The binder covered a mostly helical face of a histidine kinase from Hyphomicrobiales, where a patch of nonpolar side chains was bordered by polar and charged ones. It was a 67-residue minibinder that met this surface chiefly through its first two helices. All structures and binding effects described here came from computation, and none was measured.

Target sequence: MDMNTAPIFAPPDNPCELRGDHRPVDLVFLSRQTGGDRALEEEVLRLFAKQAAMLGDDLRTLTDNEQRKRQAHTLKGAARAIGAFGLADHALQIETEPDNPAPVTALLREVGTVRDYIASLLR

Starting binder sequence: QKEVFIALFKKLKKYSPEDAYILVGVIFKQIGIPKEEMLELFREAFADDDEEEYEEALESFMEILDQ

The two are predicted to dock like this:
């Protein structure tokens, strides 16, 4: 995990126990990014879920390695920004080996998991 | 609604600049914000940044917008 060495200090209680190891999206991380704005969090999650499905389908269907690498890079960055770190790890595998088809099945499964989780949060 | 997304961008930029403009770019394209307006918002968010960092970030942001 990345250590922040900037002059901004973390709260006295270490939030390590709030890591999203089991959750498809780390909601504590997302809340920090949005400043606790619930309406923004919901809209970002809804928009991300749509994009994750589209980017995942691109990775399943595209045959050009350069395009697959770019789409994987995009999915990785967007997923990291909202706290979907497991999905980002799957996207990184494809970005690193864009001509290997094996990681796509696992990525699509995680996209489904993330989308289902977001749907449960948004009802 | 633009003010809220600008605030998100500035907060994410402090944590991870590349992740920030990727997410914002993806979102702005999806909700149909015109490209010129996206670039204007990008310049506003980077108003206080170093010129070299701005130029690198802008190039990456343009790649997202052109996808």
């Amino acid at each position: 995990m990345d250590m922040n060495t900037a002059p901004i200090f973390a709260p006295p209680d270490n939030p390590c126990e709030l890591r999203g190891d089991h959750r498809p999206v780390d909601l504590v991380f997302l809340s920090r990014q949005t400043g606790g704005d619930r309406a923004l969090e919901e809209e970002v999650l809804r928009l991300f879920a749509k994009q994750a499905a589209m980017l995942g389908d691109d990775l399943r269907t595209l045959t050009d390695n350069e395009q697959r690498k770019r789409q994987a890079h995009t999915l990785k960055g967007a997923a990291r920004a909202i706290g979907a770190f497991g999905l980002a790890d799957h996207a990184l595998q494809i970005e690193t080996e864009p001509d290997n088809p094996a990681p796509v099945t696992a990525l699509l499964r995680e996209v489904g998991t993330v989308r289902d989780y977001i749907a449960s949060l948004l009802r | 609604q633009k003010e809220v997304f600008i605030a998100l961008f500035k907060k994410l930029k402090k944590y991870s600049p590349e992740d920030a403009y990727i997410l914002v770019g993806v979102i702005f394209k999806q909700i149909g914000i015109p490209k010129e307006e996206m670039l204007e918002l990008f310049r506003e968010a980077f108003a206080d940044d170093d010129e070299e960092e701005y130029e690198e970030a802008l190039e990456s942001f343009m790649e997202i917008l052109d996808q």

At the outset, the binder's first helix lay against target residues F29, Q33, L40, E43 and V44. Its second helix reached from the target's H73 and R80, across A78, A81 and I82, to L47, K50 and Q51. Every mutation below was made in the binder, and each variant was compared with the current lead, initially this starting design.

All told, the L8->F + L23->I variant was predicted to bind more weakly. Binder L8 had rested on target L40 and V44, and L23 on A78, A81 and I82. The variant could not be placed reliably on the target, so its contacts were unknown and neither change in shape could be singled out.

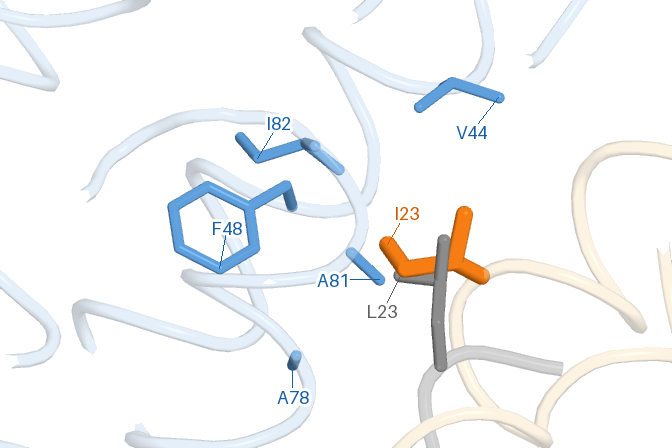
L23->I near target A78, A81 and I82, with the old side chain gray, the new one orange and target residues blue. Each close-up shows one of several predicted models, with close polar atoms joined by dashes; some don't hold up in repeat predictions, and the text doesn't count them.

For L8->Q + E18->D + D19->S, affinity probably sank below that of the lead. No dependable binding geometry emerged. The mutations put a polar amide against target L40 and V44, shortened the side chain that had hydrogen-bonded to target H73, and removed the charge paired with target R80. Any of these could have been costly.

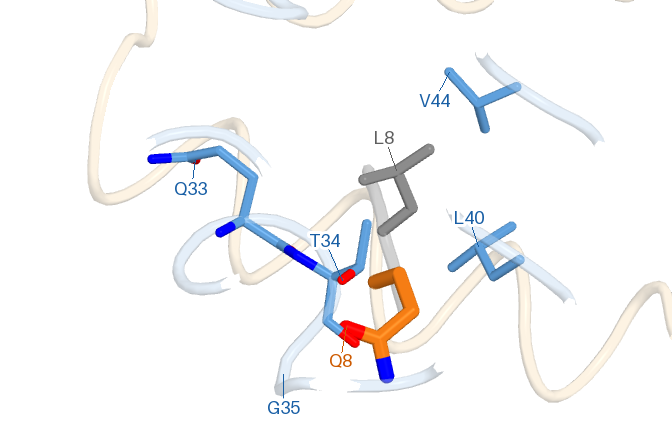
L8->Q near target Q33, T34, L40 and V44, with the variant overlaid on the earlier design's pose.

The computed verdict on V4->I + L12->A + D19->N was a probable loss in affinity. Binder V4 had touched target L40, and L12 had met Q33 and A81. The variant's position was uncertain, but alanine would fill less space than leucine, and neutral asparagine could not keep the salt bridge to target R80.

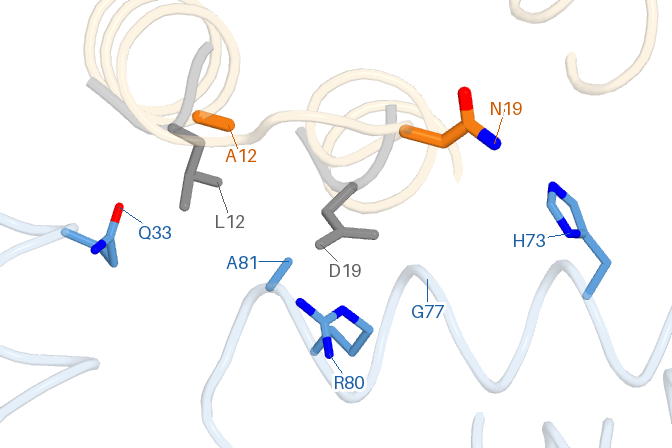
D19->N and L12->A near target Q33, R80 and A81, with the variant superimposed on the earlier design's pose.

When the binder was altered by K11->L + E18->R + D19->S, its predicted grip loosened. Binder K11 had lain against target Q33, and the two acids had engaged H73 and R80. Trading those acids for an arginine and a serine plausibly suited the positively charged R80 poorly, though no trustworthy complex was available to show it.

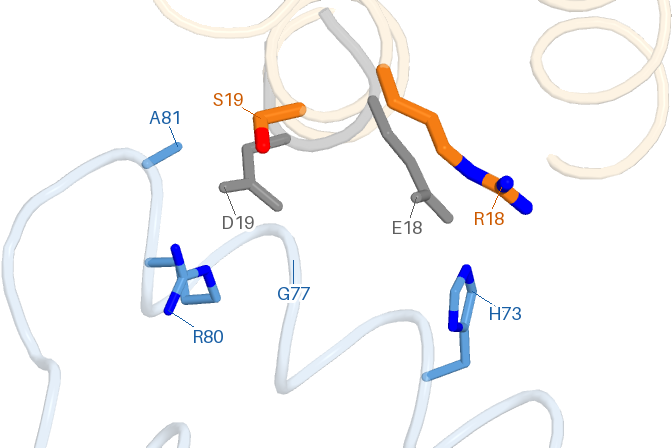
D19->S and E18->R near target H73 and R80, with the variant laid over the earlier design's pose.

Relative to the lead, F5->W + I27->L made the modelled interaction stronger. In the first helix, F5 had touched only target E43, whereas the larger tryptophan also spread over L40, V44 and L47. In the second, L27 kept target L47 and added V44, while binder L8 gained target T34. Fuller burial of this nonpolar patch was a likely explanation, and both mutations were carried forward.

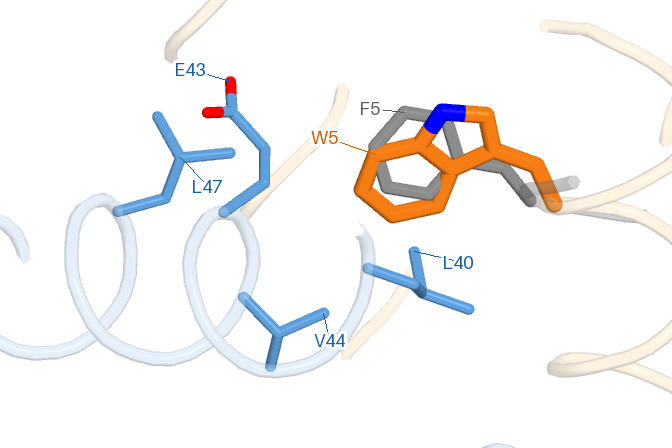
F5->W beside target L40, E43, V44 and L47.

Variant I31->V + Q67->E gave a predicted loss in affinity. Valine still touched target L47, and the binder's last residue exchanged a hydrogen bond to target T74 for a salt bridge to R70. Binder Y15 gained target Q33, but W5 lost V44, and L8 lost Q33 and T34. An ion pair at the edge apparently did not make up for what was given up.

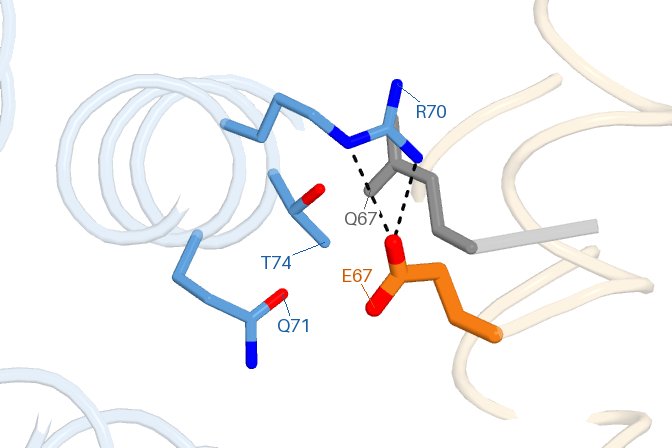
Q67->E beside target R70 and T74.

On balance, the K11->N variant was expected to bind more strongly. Lysine had simply leaned on target Q33, while asparagine kept that contact and hydrogen-bonded to the backbone of the same residue. A short amide is less flexible than lysine and probably paid less to hold such a bond. N11 joined the lead.

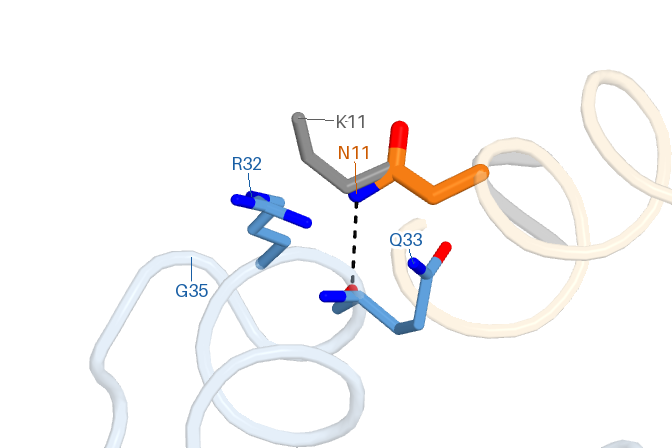
K11->N beside target R32, Q33 and G35.

With E18->S + L23->V + V26->G, predicted affinity fell far below the lead's, and the binder had no well-defined placement. Each mutation shrank a second-helix side chain that had touched the target: E18 at H73, L23 at A78, A81 and I82, and V26 at Q51. Glycine may also have destabilized the helix.

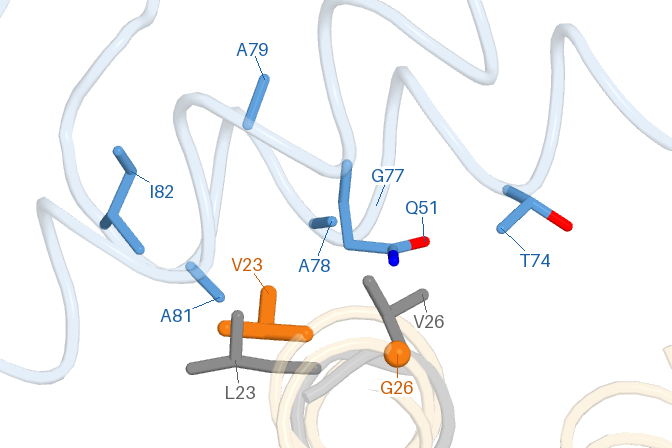
L23->V and V26->G near target Q51, A78, A81 and I82, with the variant overlaid on the earlier design's pose.

The prediction for N11->L was a large loss in affinity, with no reliable bound arrangement. Leucine is close to asparagine in size, but its side chain cannot hydrogen-bond to the backbone of target Q33. Since lysine had also fared better here, the position seemed to call for a polar group.

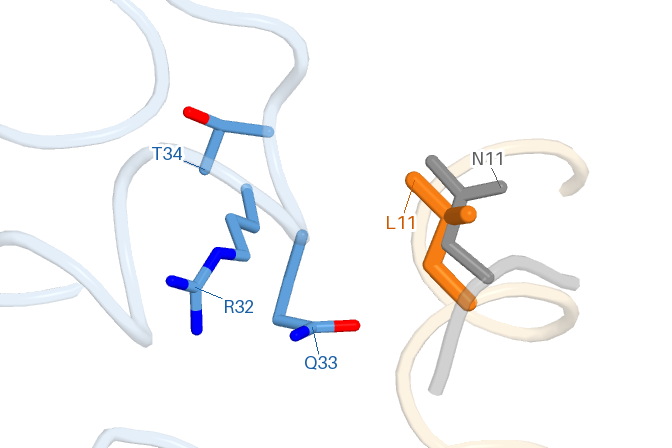
N11->L near target R32, Q33 and T34, with the variant superimposed on the earlier design's pose.

Introducing Y15->K + E18->R greatly loosened the binder's computed hold. Binder Y15 had rested against target F29, and E18 had bonded to H73. The new contacts could not be established, but the variant gave up an aromatic pairing and added positive charge near target R80, and either might have contributed.

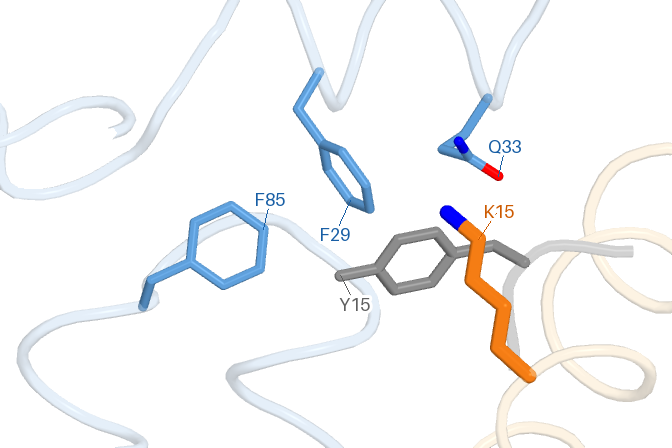
Y15->K near target F29, Q33 and F85.

Compared with the lead, V26->L strengthened the predicted interaction. Valine had reached only target Q51, while the longer leucine spanned Q51 and T74. That extra reach, perhaps helped by leucine's greater preference for helices, could account for the gain. L26 was retained.

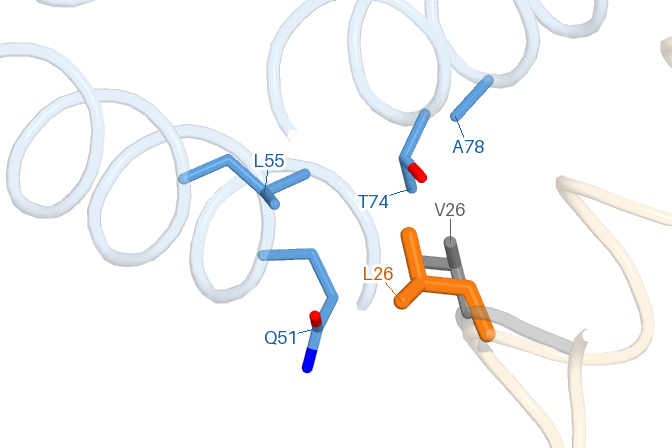
V26->L beside target Q51, L55 and T74.

Variant L8->F + L27->F + I64->F brought a predicted gain in affinity. Binder F8 kept target Q33, T34 and L40 and added V44, while F27 extended from V44 and L47 to F48 and Q51. In the fourth helix, F64 met target T74, where isoleucine had made no lasting contact. Binder Q67 gained target R70, and I31 lost L47. The rings probably filled the interface more completely, although their separate shares were unknown, and all three entered the lead. F8 was thus acceptable in this setting, despite its earlier result alongside L23->I.

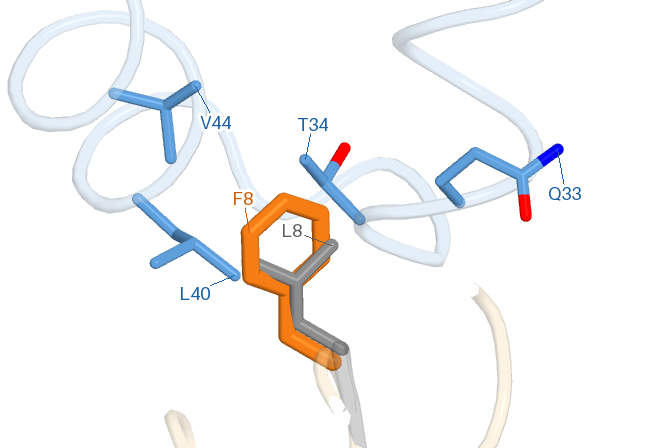
L8->F beside target Q33, T34, L40 and V44.

Overall, the L12->I + Q30->D + L58->K variant was predicted to bind about as well as the lead, which was kept. Binder I12 held target A81 but lost Q33. D30 gave up target L47, preserved the hydrogen bond to Q51 and formed a salt bridge with K50. Position 58 stayed clear of the target. Among other shifts, binder L26 gained target L55 and Y15 lost F29, so gains and losses may have cancelled.

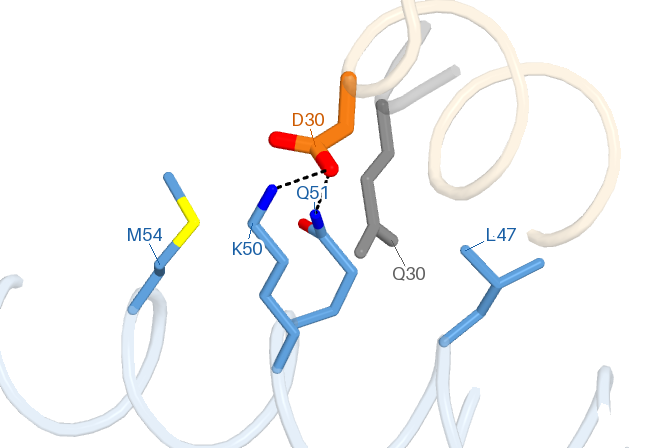
Q30->D beside target L47, K50 and Q51.

The affinity of Y15->H + L23->F + F27->M probably dropped below the lead's. Binder H15 still met target F29, and F23 added V44 to the contacts leucine had made. M27, however, kept only target L47, losing V44, F48 and Q51, and W5 traded L47 for E43. Thinner coverage of the nonpolar patch was a plausible cause, though no mutation was isolated.

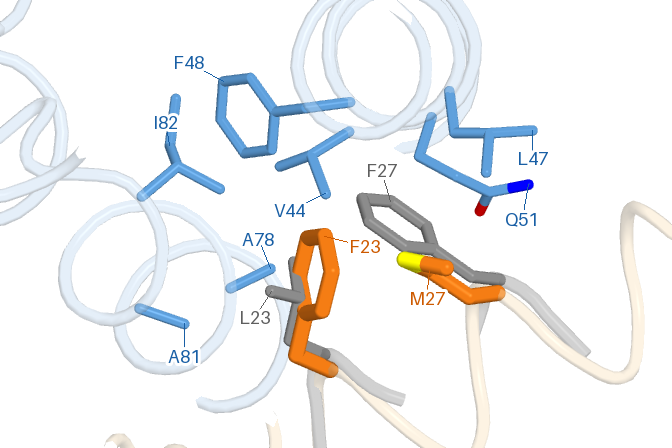
L23->F and F27->M near target V44, L47, F48 and A81.

For L12->I alone, the calculations suggested no real difference, and the lead stood. Isoleucine again kept target A81 and lost Q33, while binder W5 gained target E43 and V4 lost L40. A nonpolar residue of the same size was apparently sufficient here.

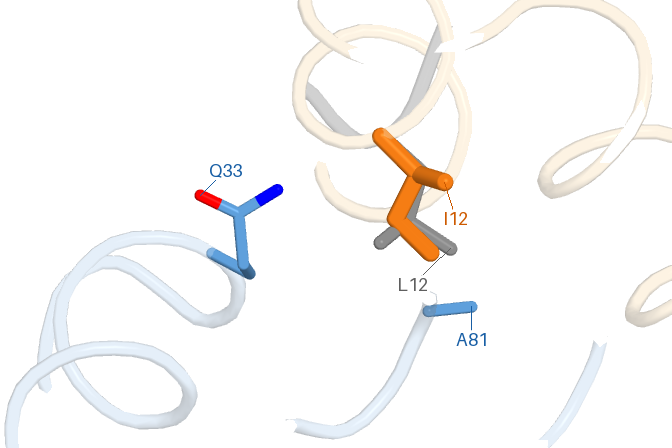
L12->I beside target Q33 and A81.

Once the binder carried L12->I + P34->S, its modelled grip was far looser. Binder position 34, in a loop, made no persistent contact with the target before or after. Yet I12 now touched target Q33 without A81, Y15 moved from F29 to R32, and S16 hydrogen-bonded to Q33. Binder W5 lost target V44, and E18 lost its bond to H73. Because L12->I alone had been neutral, the proline was implicated, perhaps as a brace for the binder's fold.

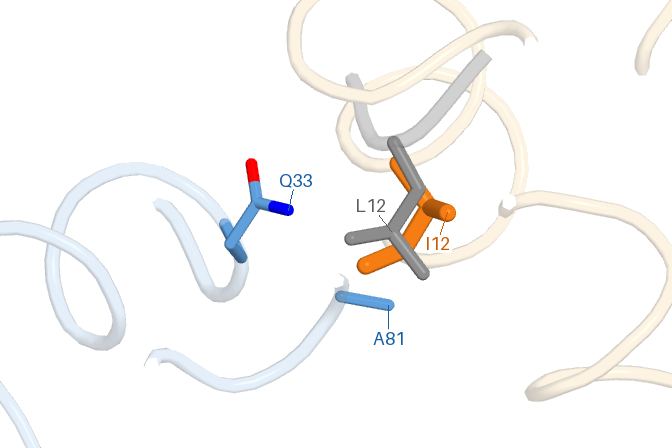
L12->I, in the variant also carrying P34->S, near target Q33 and A81.

Measured against the lead's predicted binding, L12->K made the interaction much weaker, leaving no credible docked position. Leucine had sat against target Q33 and A81. Lysine would have brought a charge into that sheltered spot, close to target R80, which could explain why it failed where isoleucine was tolerated.

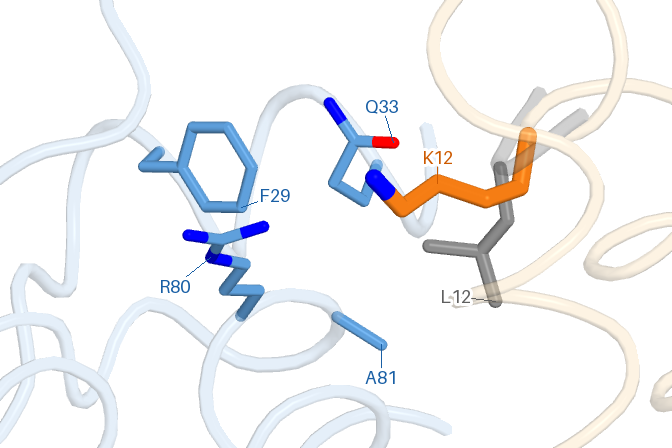
L12->K near target Q33, R80 and A81.

Variant Q30->I produced a predicted loss in affinity. Isoleucine still touched target K50 and Q51 but lost L47 and the hydrogen bond to Q51, although binder I31 regained L47. Aspartate had also lost L47 but kept the bond in a variant of unchanged affinity, which pointed to the polar interaction as the more important one.

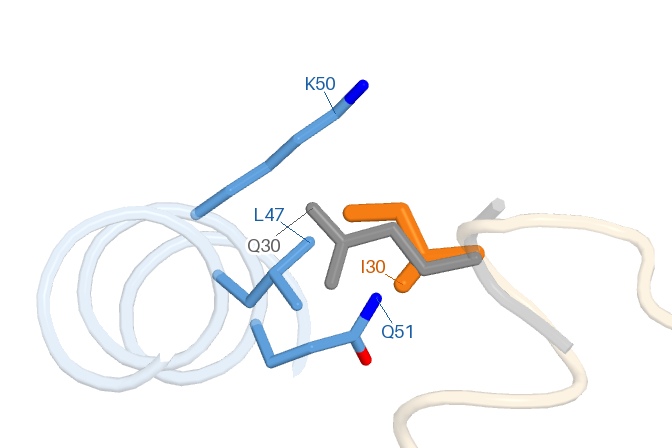
Q30->I beside target L47, K50 and Q51.

Taken as a whole, the E18->M variant was expected to bind far more weakly. Glutamate had hydrogen-bonded to target H73, whereas methionine found no stable partner, and the return of binder I31 to target L47 did not compensate. This single mutation suggested that the carboxylate mattered, consistent with the losses in every other variant that replaced E18.

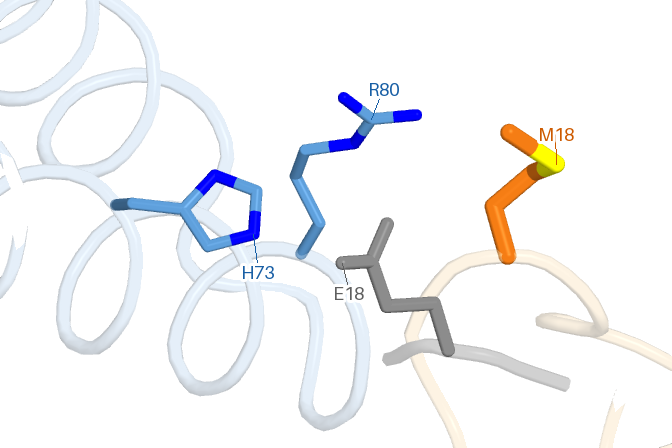
E18->M near target H73 and R80.

The best design overall was therefore the lead reached with L8->F + L27->F + I64->F. It differed from the start by F5->W + L8->F + K11->N + V26->L + I27->F + I64->F, had a confidently modelled interface, and was predicted to bind far more strongly.

Final binder sequence: QKEVWIAFFKNLKKYSPEDAYILVGLFFKQIGIPKEEMLELFREAFADDDEEEYEEALESFMEFLDQ

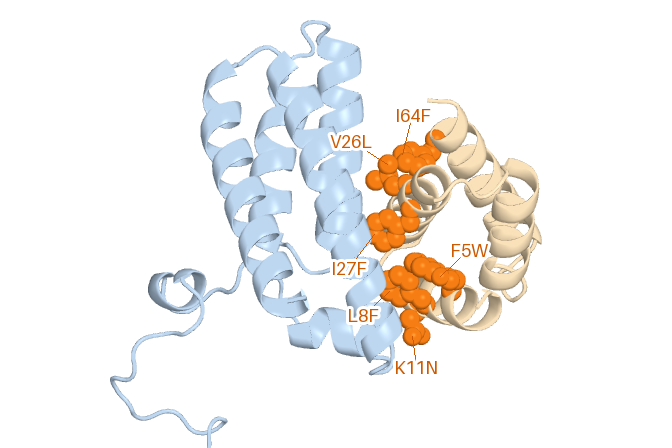
The whole final complex, with the target pale blue, the binder pale orange and side chains that differ from the start shown as orange spheres.

The predictions favored aromatic side chains at binder positions 5, 8 and 27, covering target L40, V44, L47 and F48, together with phenylalanine at 64 against T74, although these were all introduced in combinations. They favored leucine at 26, bridging target Q51 and T74, and leucine or isoleucine at 12 against A81. Binder Y15, I22 and L23 completed the nonpolar contacts, at target F29 and around A78.

Around this center, the predictions favored specific polar partners: binder N11 for the backbone of target Q33, E18 for H73, and a hydrogen-bonding residue at 30 for Q51. The salt bridge from binder D19 to target R80 persisted in every lead, but was never tested alone. The changes to avoid, by the same predictions, were nonpolar replacements at 11, 18 or 30, a positive charge at 12, shrinking several second-helix contacts together, and probably removal of the binder's loop proline at 34.